A binder for this site on the DUF2147 domain-containing protein from Bacteroidota had to cover a hydrophobic, methionine-bearing loop while accommodating polar backbone groups and the charged side chains of a neighboring strand. Every structure and outcome described here reflects a computational prediction of the interface, and none was measured in a laboratory.

Target sequence: MKYLILISGNLLKSFLAFSMLFLLFSSSEAFSQDANGIVGVWLIQDNDAKVEIFEKAGKYYGKIAWMKYPKDDNGNDKVDDMNPDPKLRSRKKQGLVIMTGFVYNESSKEWVDGTIYDSKSGKTYDGYMKLEDDGSLYMKGYIMGMRFLGRSNIWTRAENE

Starting 63-residue minibinder: NYKKQRKKFNKEMKKALEDYEKNGGDIKDLIKEIEKIGKKYSKYLSDRYKAQAKNFLEDLRQQ

This is the structural model for those sequences.
């Protein structure tokens, strides 16, 4: 009992000072960054577009912010011409929301339960995302709720230009 | 319950694909099995899942 009290007195003071500094850094990053870590502009894997990920009402969305080739061969804006709904085919690809309704899961550190629209094929996938240790964005599009029926992509953080 | 039925759908789909790969199966038999599973669970599949299933079957038929 005597040794425990003596050790606690000296080590506790040193430990508390170290812990207070560590807690200041940890709480600042954990509170603000976890769910919003994917917010910003991303260069897609093929380098031909940038997607801006944004938060709205606790959910995450993505829109086409930039296209390497925004015009067709006739000089017209590229449109959503592969969309299965004929009423949507005339809308521009530039500015199109292609990622919808992702929710951050604290337990898995993933953004889940969203959809990804591929305007090149007109197909819609289920999706989830996670941040890699190097700051890249892992994204997997899958079908019918079955993650094993899917393909992954890596997006890199980019400037909005 | 939509959640329970979708889990059953996923399980049957996974088994069909595993049986196909494991047994060196005929792609035509896999297509028939997936169509059967899709019909069995159709009222528990969203329009998105139905479209995805249709696209998947088309991809298989082009194999």
């Amino acid at each position: 009992m005597k040794y425990l009290i003596l050790i606690s007195g000296n080590l506790l003071k040193s430990f508390l000072a170290f812990s207070m500094l560590f807690l200041l850094f940890s709480s600042s990053e954990a509170f603000s960054q976890d769910a919003n870590g994917i917010v910003g502009v991303w260069l897609i894997q093929d380098n031909d577009a940038k997607v801006e990920i944004f938060e709205k009402a606790g959910k995450y969305y993505g829109k086409i912010a930039w296209m390497k080739y925004p015009k067709d061969d006739n000089g017209n804006d590229k449109v959503d011409d592969m969309n299965p709904d004929p009423k949507l085919r005339s809308r521009k690809k530039q500015g199109l929301v292609i990622m919808t309704g992702f929710v951050y899961n604290e337990s898995s550190k993933e953004w889940v339960d969203g959809t990804i629209y591929d305007s090149k094929s007109g197909k819609t996938y289920d999706g989830y995302m996670k941040l890699e240790d190097d700051g890249s964005l892992y994204m997997k599009g899958y079908i019918m709720g079955m993650r094993f029926l899917g393909r992954s992509n890596i997006w890199t953080r980019a400037e909005n230009e | 319950n939509y959640k329970k039925q979708r889990k059953k759908f996923n399980k049957e789909m996974k088994k069909a694909l595993e049986d196909y790969e494991k047994n060196g199966g005929d792609i035509k038999d896999l297509i028939k099995e997936i169509e059967k599973i899709g019909k069995k669970y159709s009222k528990y599949l969203s329009d998105r899942y139905k479209a995805q299933a249709k696209n998947f079957l088309e991809d298989l038929r082009q194999q």

In the starting design, binder helix 1 lay along the target loop, with F9 against M144, N10 and M13 against M146, K14 against F148, and L17 against L149. On helix 3, Y49 and Q52 hydrogen-bonded to the target backbone, F56 covered target I143 and L149, and R48 and D59 formed salt bridges with target D126 and K123, respectively. All substitutions were in the binder, and residues numbered above 63 always belong to the target.

The first mutant combined N1S, at a terminus with no steady target contact, and A53L, where the helix 3 alanine only grazed target M144. The predicted effect on binding was favorable, and the mutant became the running best. L53 packed against M144 in a shifted pose, in which binder Y49 gained packing and a hydrogen bond with D126 while N55 and D59 lost K123. The larger leucine plausibly filled space beside the methionine, although it was not tested apart from N1S.

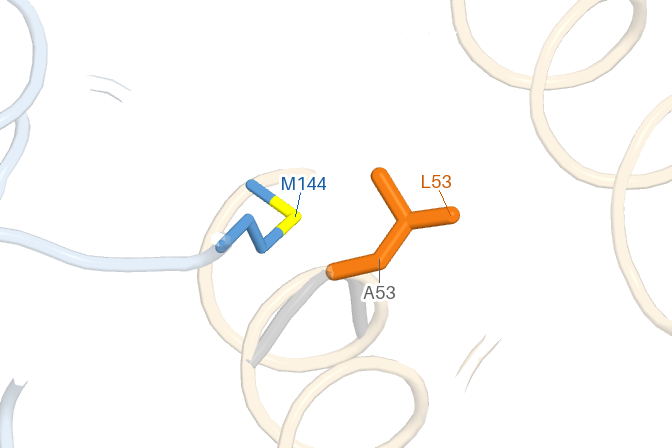
A53L beside target M144, with the old binder overlaid on the new pose and the old side chain in gray, the new in orange and target residues in blue. Each close-up shows one of several predicted models, with close polar atoms joined by dashes; the description keeps to bonds found in a majority of the models.

Q52N and D59Y came next. Binder Q52 had hydrogen-bonded to the backbone of T124 and M144 and rested on I143, whereas D59 only brushed target Y3. Predicted engagement of the target waned sharply, and the pair was discarded. No reliable pose emerged. Asparagine, one methylene shorter than glutamine, may have failed to span strand and loop, but the new tyrosine could also have contributed.

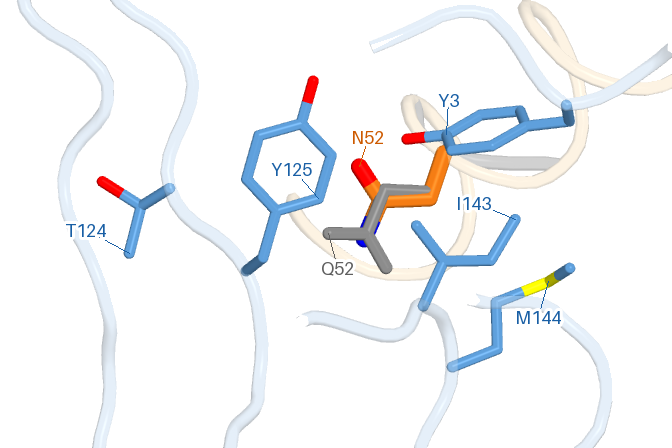
Q52N, overlaid on the earlier pose, with target Y3, T124, I143 and M144.

F9Y added a hydroxyl to the helix 1 ring that lay against target M144. Versus the running best, this mutant was predicted to be much the weaker binder and was dropped. The tyrosine contacted M146 instead, suggesting that its polar tip was poorly accommodated where the phenylalanine had sat.

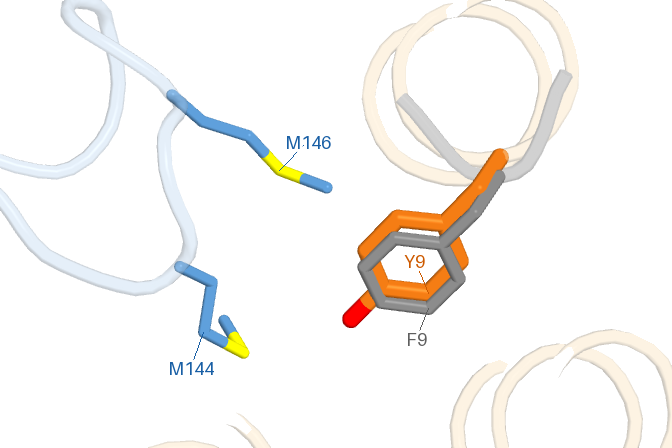
F9Y with target M144 and M146.

R48Y and Q52F placed aromatic rings on helix 3, where R48 had touched target T124 and paired with D126, and Q52 had linked the T124 and M144 backbones. The pair appeared to hurt modelled binding severely and was not kept. The binder could not be placed with confidence. Tyrosine lacks arginine's charge and a phenylalanine side chain cannot make glutamine's hydrogen bonds, so either loss might have been responsible.

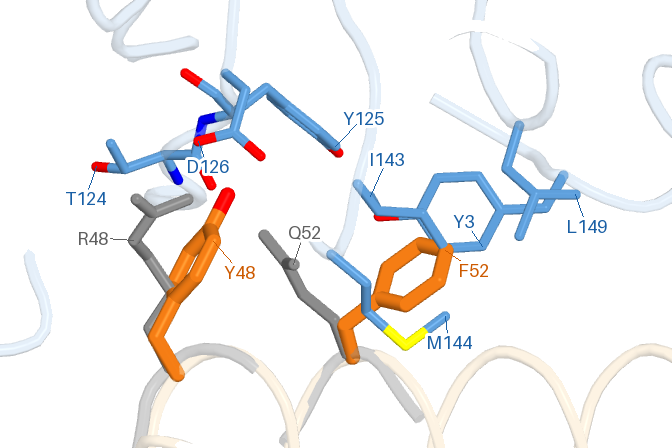
Q52F and R48Y, overlaid on the earlier pose, with target T124, D126, I143 and M144.

F9A removed the ring that met target M144, and the accompanying N10Q lengthened an amide resting on M146. The computed effect on binding was favorable, and both were carried forward. Q10 retained M146 and hydrogen-bonded to the M144 backbone, while A9 made no steady contact. The pose shifted, bringing binder M13 and L45 onto M144 and R48 onto T115, and separating Y49 from D126. Glutamine's extra reach offered a likely explanation, though this mutant alone could not establish it.

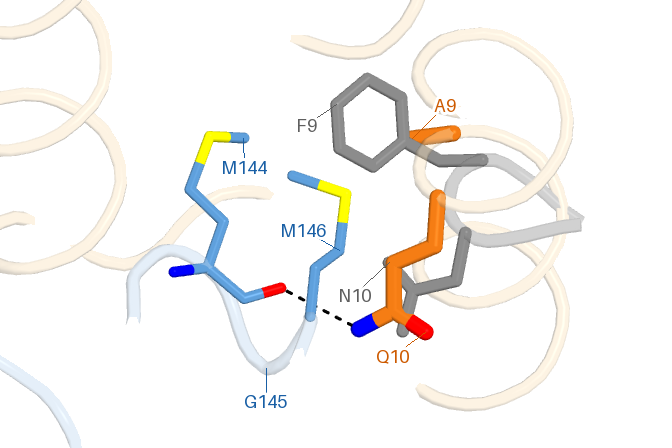
N10Q and F9A with target M144, G145 and M146.

L17K and R48N replaced a leucine lying against target L149 and the arginine that contacted T115 and paired with D126. Modelled engagement fell steeply, so the running best stood. No dependable pose was obtained. A charge beside a hydrophobic patch and the removal of a salt bridge were both plausible causes.

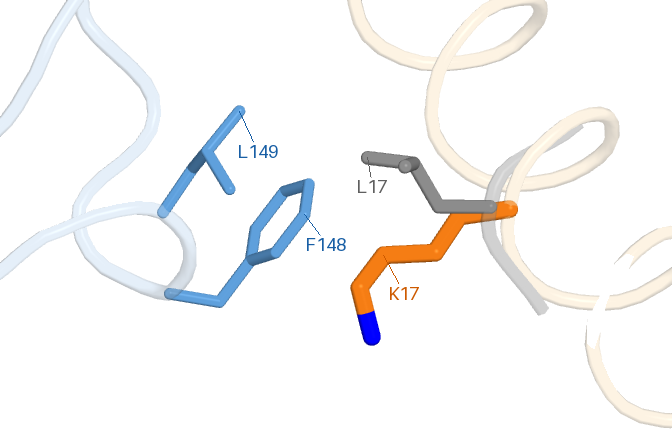
L17K, overlaid on the earlier pose, with target F148 and L149.

A9F returned phenylalanine to a position where alanine had no stable target contact. This mutant was predicted to bind more strongly than the running best and replaced it. F9 again met M144, and binder M13 and L45 left that residue as the pose shifted. Because the design now differed from the first mutant only by N10Q, the earlier gain could be assigned to glutamine, which had apparently outweighed the loss of a useful ring.

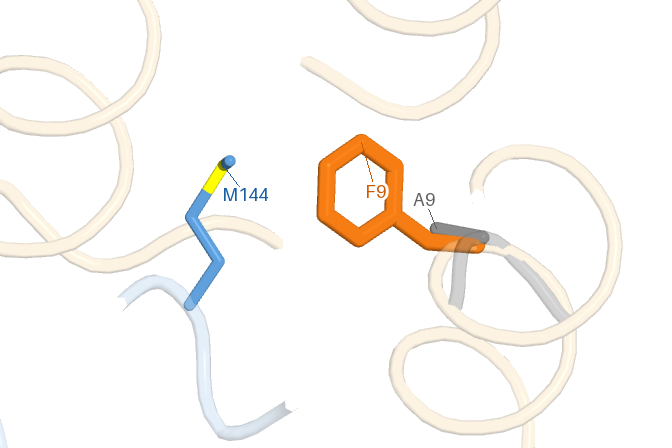
A9F with target M144, the old binder overlaid on the new pose.

Y49S shortened a helix 3 residue that lay against target M144 and hydrogen-bonded to the G145 backbone. The substitution seemed about neutral for predicted binding and was not adopted. Serine still touched M144 but lost the hydrogen bond, implying that neither that bond nor the ring was essential.

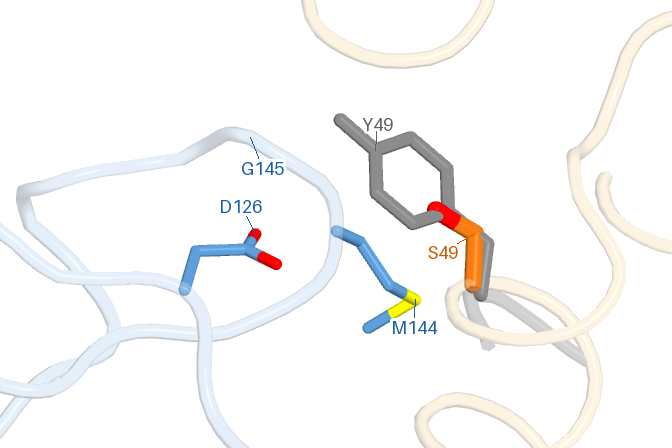
Y49S with target D126, M144 and G145.

R48Q and L53I altered the arginine at target T115 and D126 and the leucine on M144. The predicted effect on binding was strongly unfavorable, and neither was retained. Q48 made a hydrogen bond to D126 in place of the salt bridge, and binder Q52 lost a hydrogen bond that it had by then formed with D126. I53 still met M144, joined by binder M13. Weaker pairing with the aspartate was a likely cause, although β-branched isoleucine also suits helices less well than leucine.

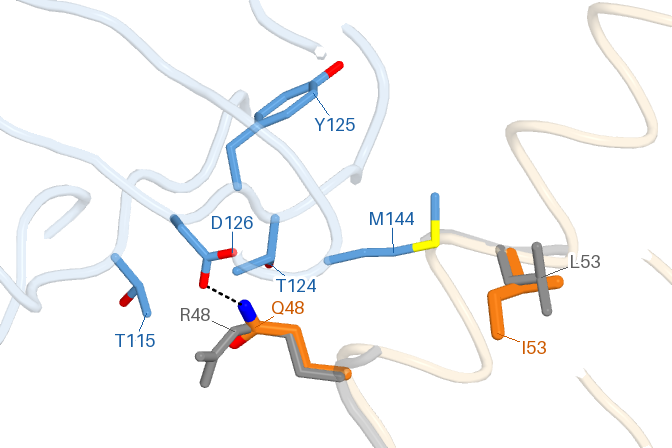
R48Q and L53I with target T115, D126 and M144.

L17Q and Y20Q introduced amides into helix 1, where L17 had covered target F148 and L149 and Y20 had no steady partner. Computed engagement waned markedly, and the mutant was set aside. Q17 kept only F148, and Q20 made no lasting contact. In the shifted pose, binder R48 lost T115, Q52 lost D126, and D59 lost its restored salt bridge with K123. Leucine may therefore have steadied the whole interface, though Y20Q was not excluded as a cause.

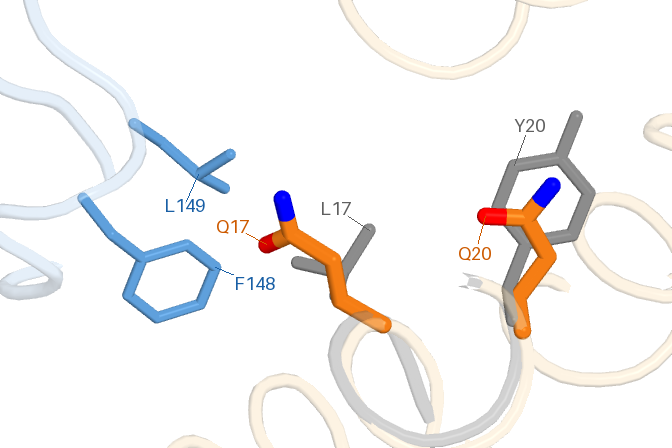
L17Q and Y20Q with target F148 and L149, the old binder overlaid on the new pose.

Y49F and F56Y removed a hydroxyl from one ring and added one to another. Y49 had contacted target M144 and G145, and F56 had nestled among target Y3, I7, I143 and L149. Versus the running best, which was retained, the mutant was expected to bind far more weakly. The pose shifted, F49 kept only M144, and Y56 lost target Y3 and I7. Since Y49S had given up the G145 bond with little effect, a hydroxyl in the hydrophobic cluster was the likelier problem.

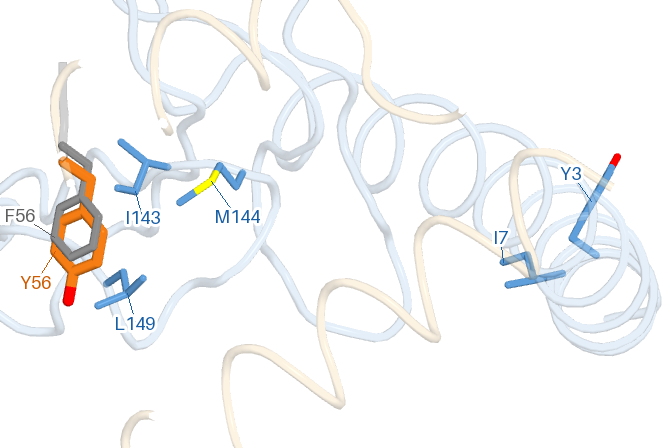
F56Y with target Y3, I7, I143 and L149.

Q5E and K14E made helix 1 more acidic. Q5 had no steady target contact, whereas K14 lay across target F15 and F148. The pair appeared roughly neutral for modelled binding and was not kept. E5 remained unengaged and E14 touched only F148, suggesting that the aliphatic stem at position 14 mattered more than its charge.

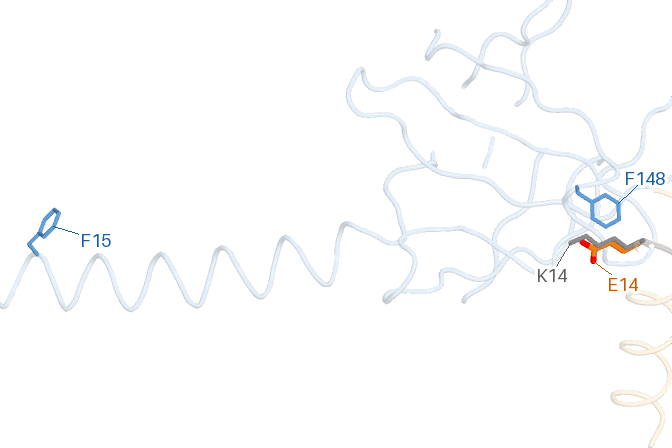
K14E with target F15 and F148.

K14L exchanged the same lysine, on target F15 and F148, for a purely hydrophobic residue. The computed effect on binding was essentially null, and lysine stayed. Leucine, like glutamate, retained F148 alone, so the contact with target F15 seemed dispensable.

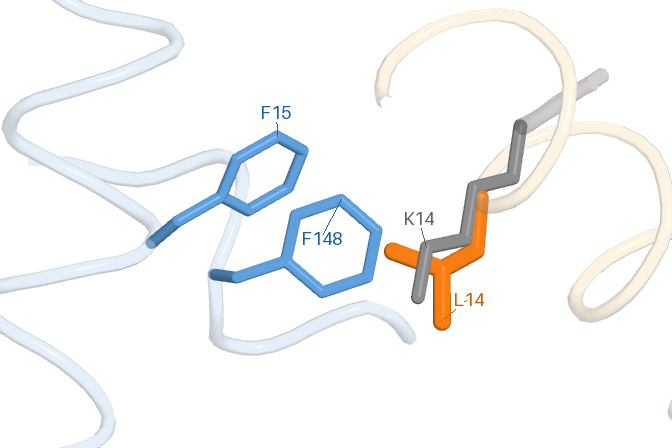
K14L with target F15 and F148.

Q10F replaced the glutamine that hydrogen-bonded to the target M144 backbone and leaned on M146. Predicted engagement dropped sharply, and the substitution was discarded. The ring packed against both methionines but could not make the hydrogen bond, for which hydrophobic contact apparently did not compensate.

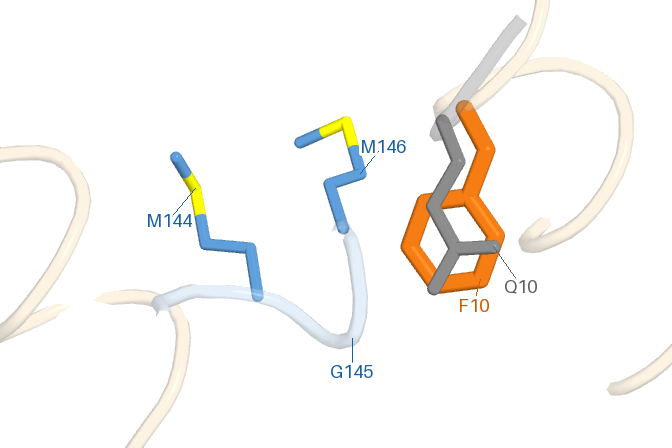
Q10F with target M144, G145 and M146.

E21H changed a residue that only skimmed target L12, and Q52H changed the glutamine that touched I143 and bonded to D126 and the T124 and M144 backbones. The double mutant was predicted to be a far weaker binder than the running best and was dropped. H21 had no stable contact. H52 kept the T124 bond and lay against I143 and M144, but no longer bonded to M144 or D126. The rigid imidazole probably could not reproduce the amide's bridging geometry, although the substitutions were not separated.

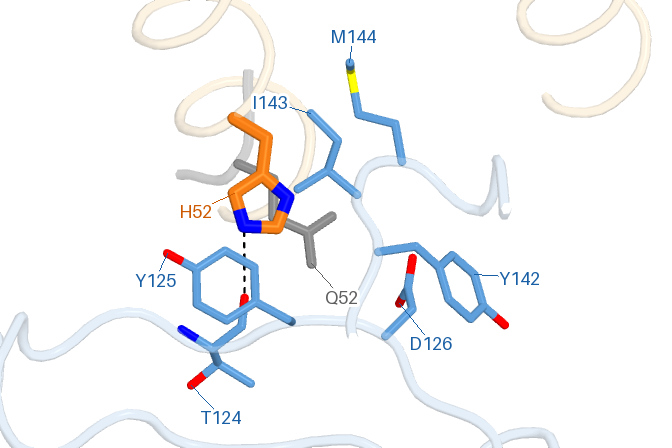
Q52H with target T124, D126, I143 and M144.

L53H and N55F modified helix 3 residues resting on target M144 and K123, respectively. Together they seemed to leave predicted binding about the same, and they were not adopted. H53 retained M144, binder M13 joined it there, and F55 spread over K123, Y125 and I143. The added packing may have been worth little, or one substitution may have offset the other.

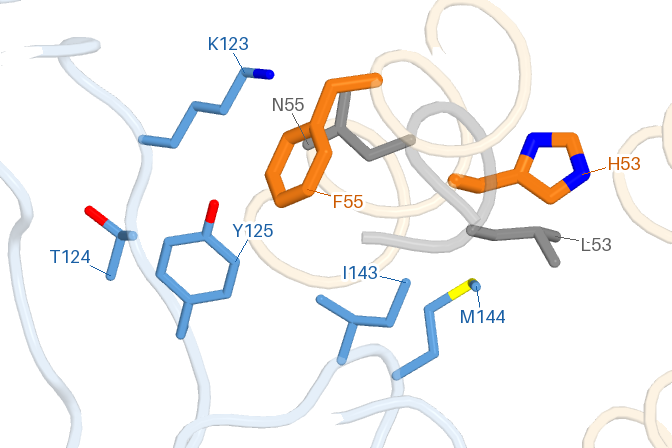
N55F and L53H with target K123, Y125, I143 and M144.

Y20H exchanged a helix 1 ring that had no steady target contact. Its modelled effect on binding was close to null, and tyrosine was kept. Histidine likewise found no lasting partner, consistent with a position outside the interface.

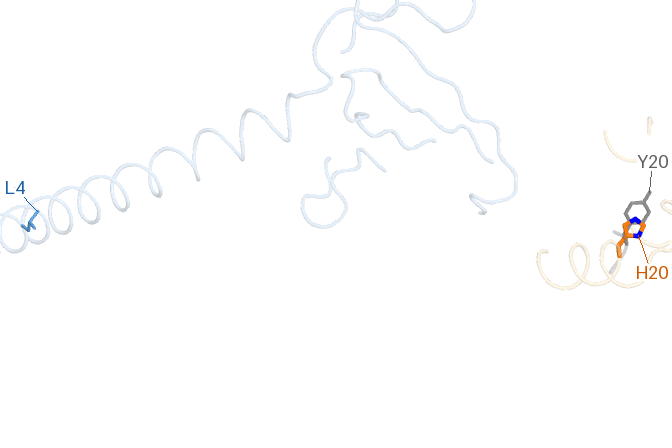
Y20H with target L4.

E21L and Q63L placed leucines where E21 had grazed target L12 and the C-terminal Q63 had rested on target L4. Computed engagement persisted nearly unchanged, and the running best stood. Neither leucine held a steady contact, suggesting that these peripheral positions contributed little.

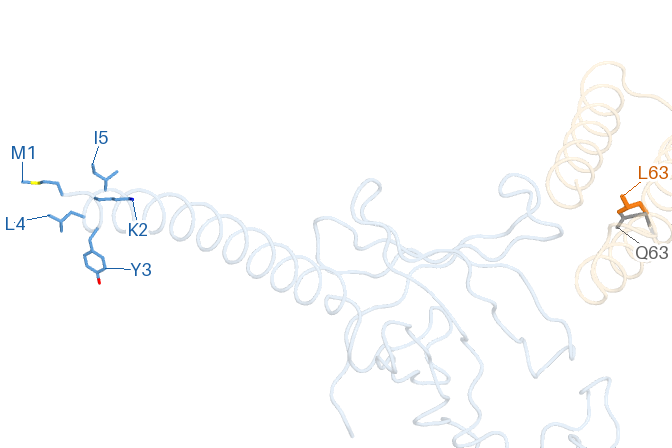
Q63L with target residues M1 through I5.

The overall best design was the one obtained with A9F. It differed from the start by N1S, N10Q and A53L, had a confidently modelled interface, and was predicted to bind far better than the starting design.

Final sequence: SYKKQRKKFQKEMKKALEDYEKNGGDIKDLIKEIEKIGKKYSKYLSDRYKAQLKNFLEDLRQQ

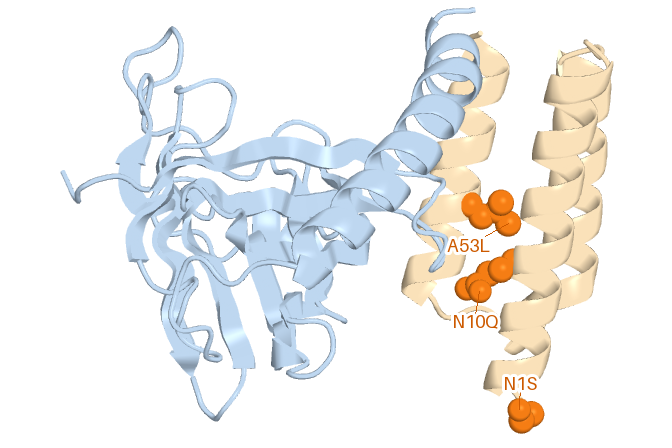
The final complex, with the target in pale blue, the binder in pale orange and the side chains that differ from the start as orange spheres.

Overall, the predictions favored a binder that surrounded the target loop with nonpolar side chains and reached its backbone with glutamines. The preferred packing residues were F9 and L53 on target M144, L17 on F148 and L149, and F56 among target Y3, I7, I143 and L149. The preferred polar residues were Q10 at the M144 backbone, Q52 bridging strand and loop, and positively charged R48 opposite D126. Only positions 9 and 10 among these were tested singly, so the other preferences rested on paired substitutions.

The predictions disfavored tyrosine or alanine at binder position 9 and phenylalanine at 10 and, less certainly, a hydroxyl at 56, polar residues at 17, loss of charge at 48, and shorter or aromatic residues at 52. Positions 5, 14, 20, 21, 49 and 63 each tolerated some change without gain. Added hydrophobic surface was not enough by itself, and it fared poorly in the predictions wherever it replaced a backbone-binding glutamine.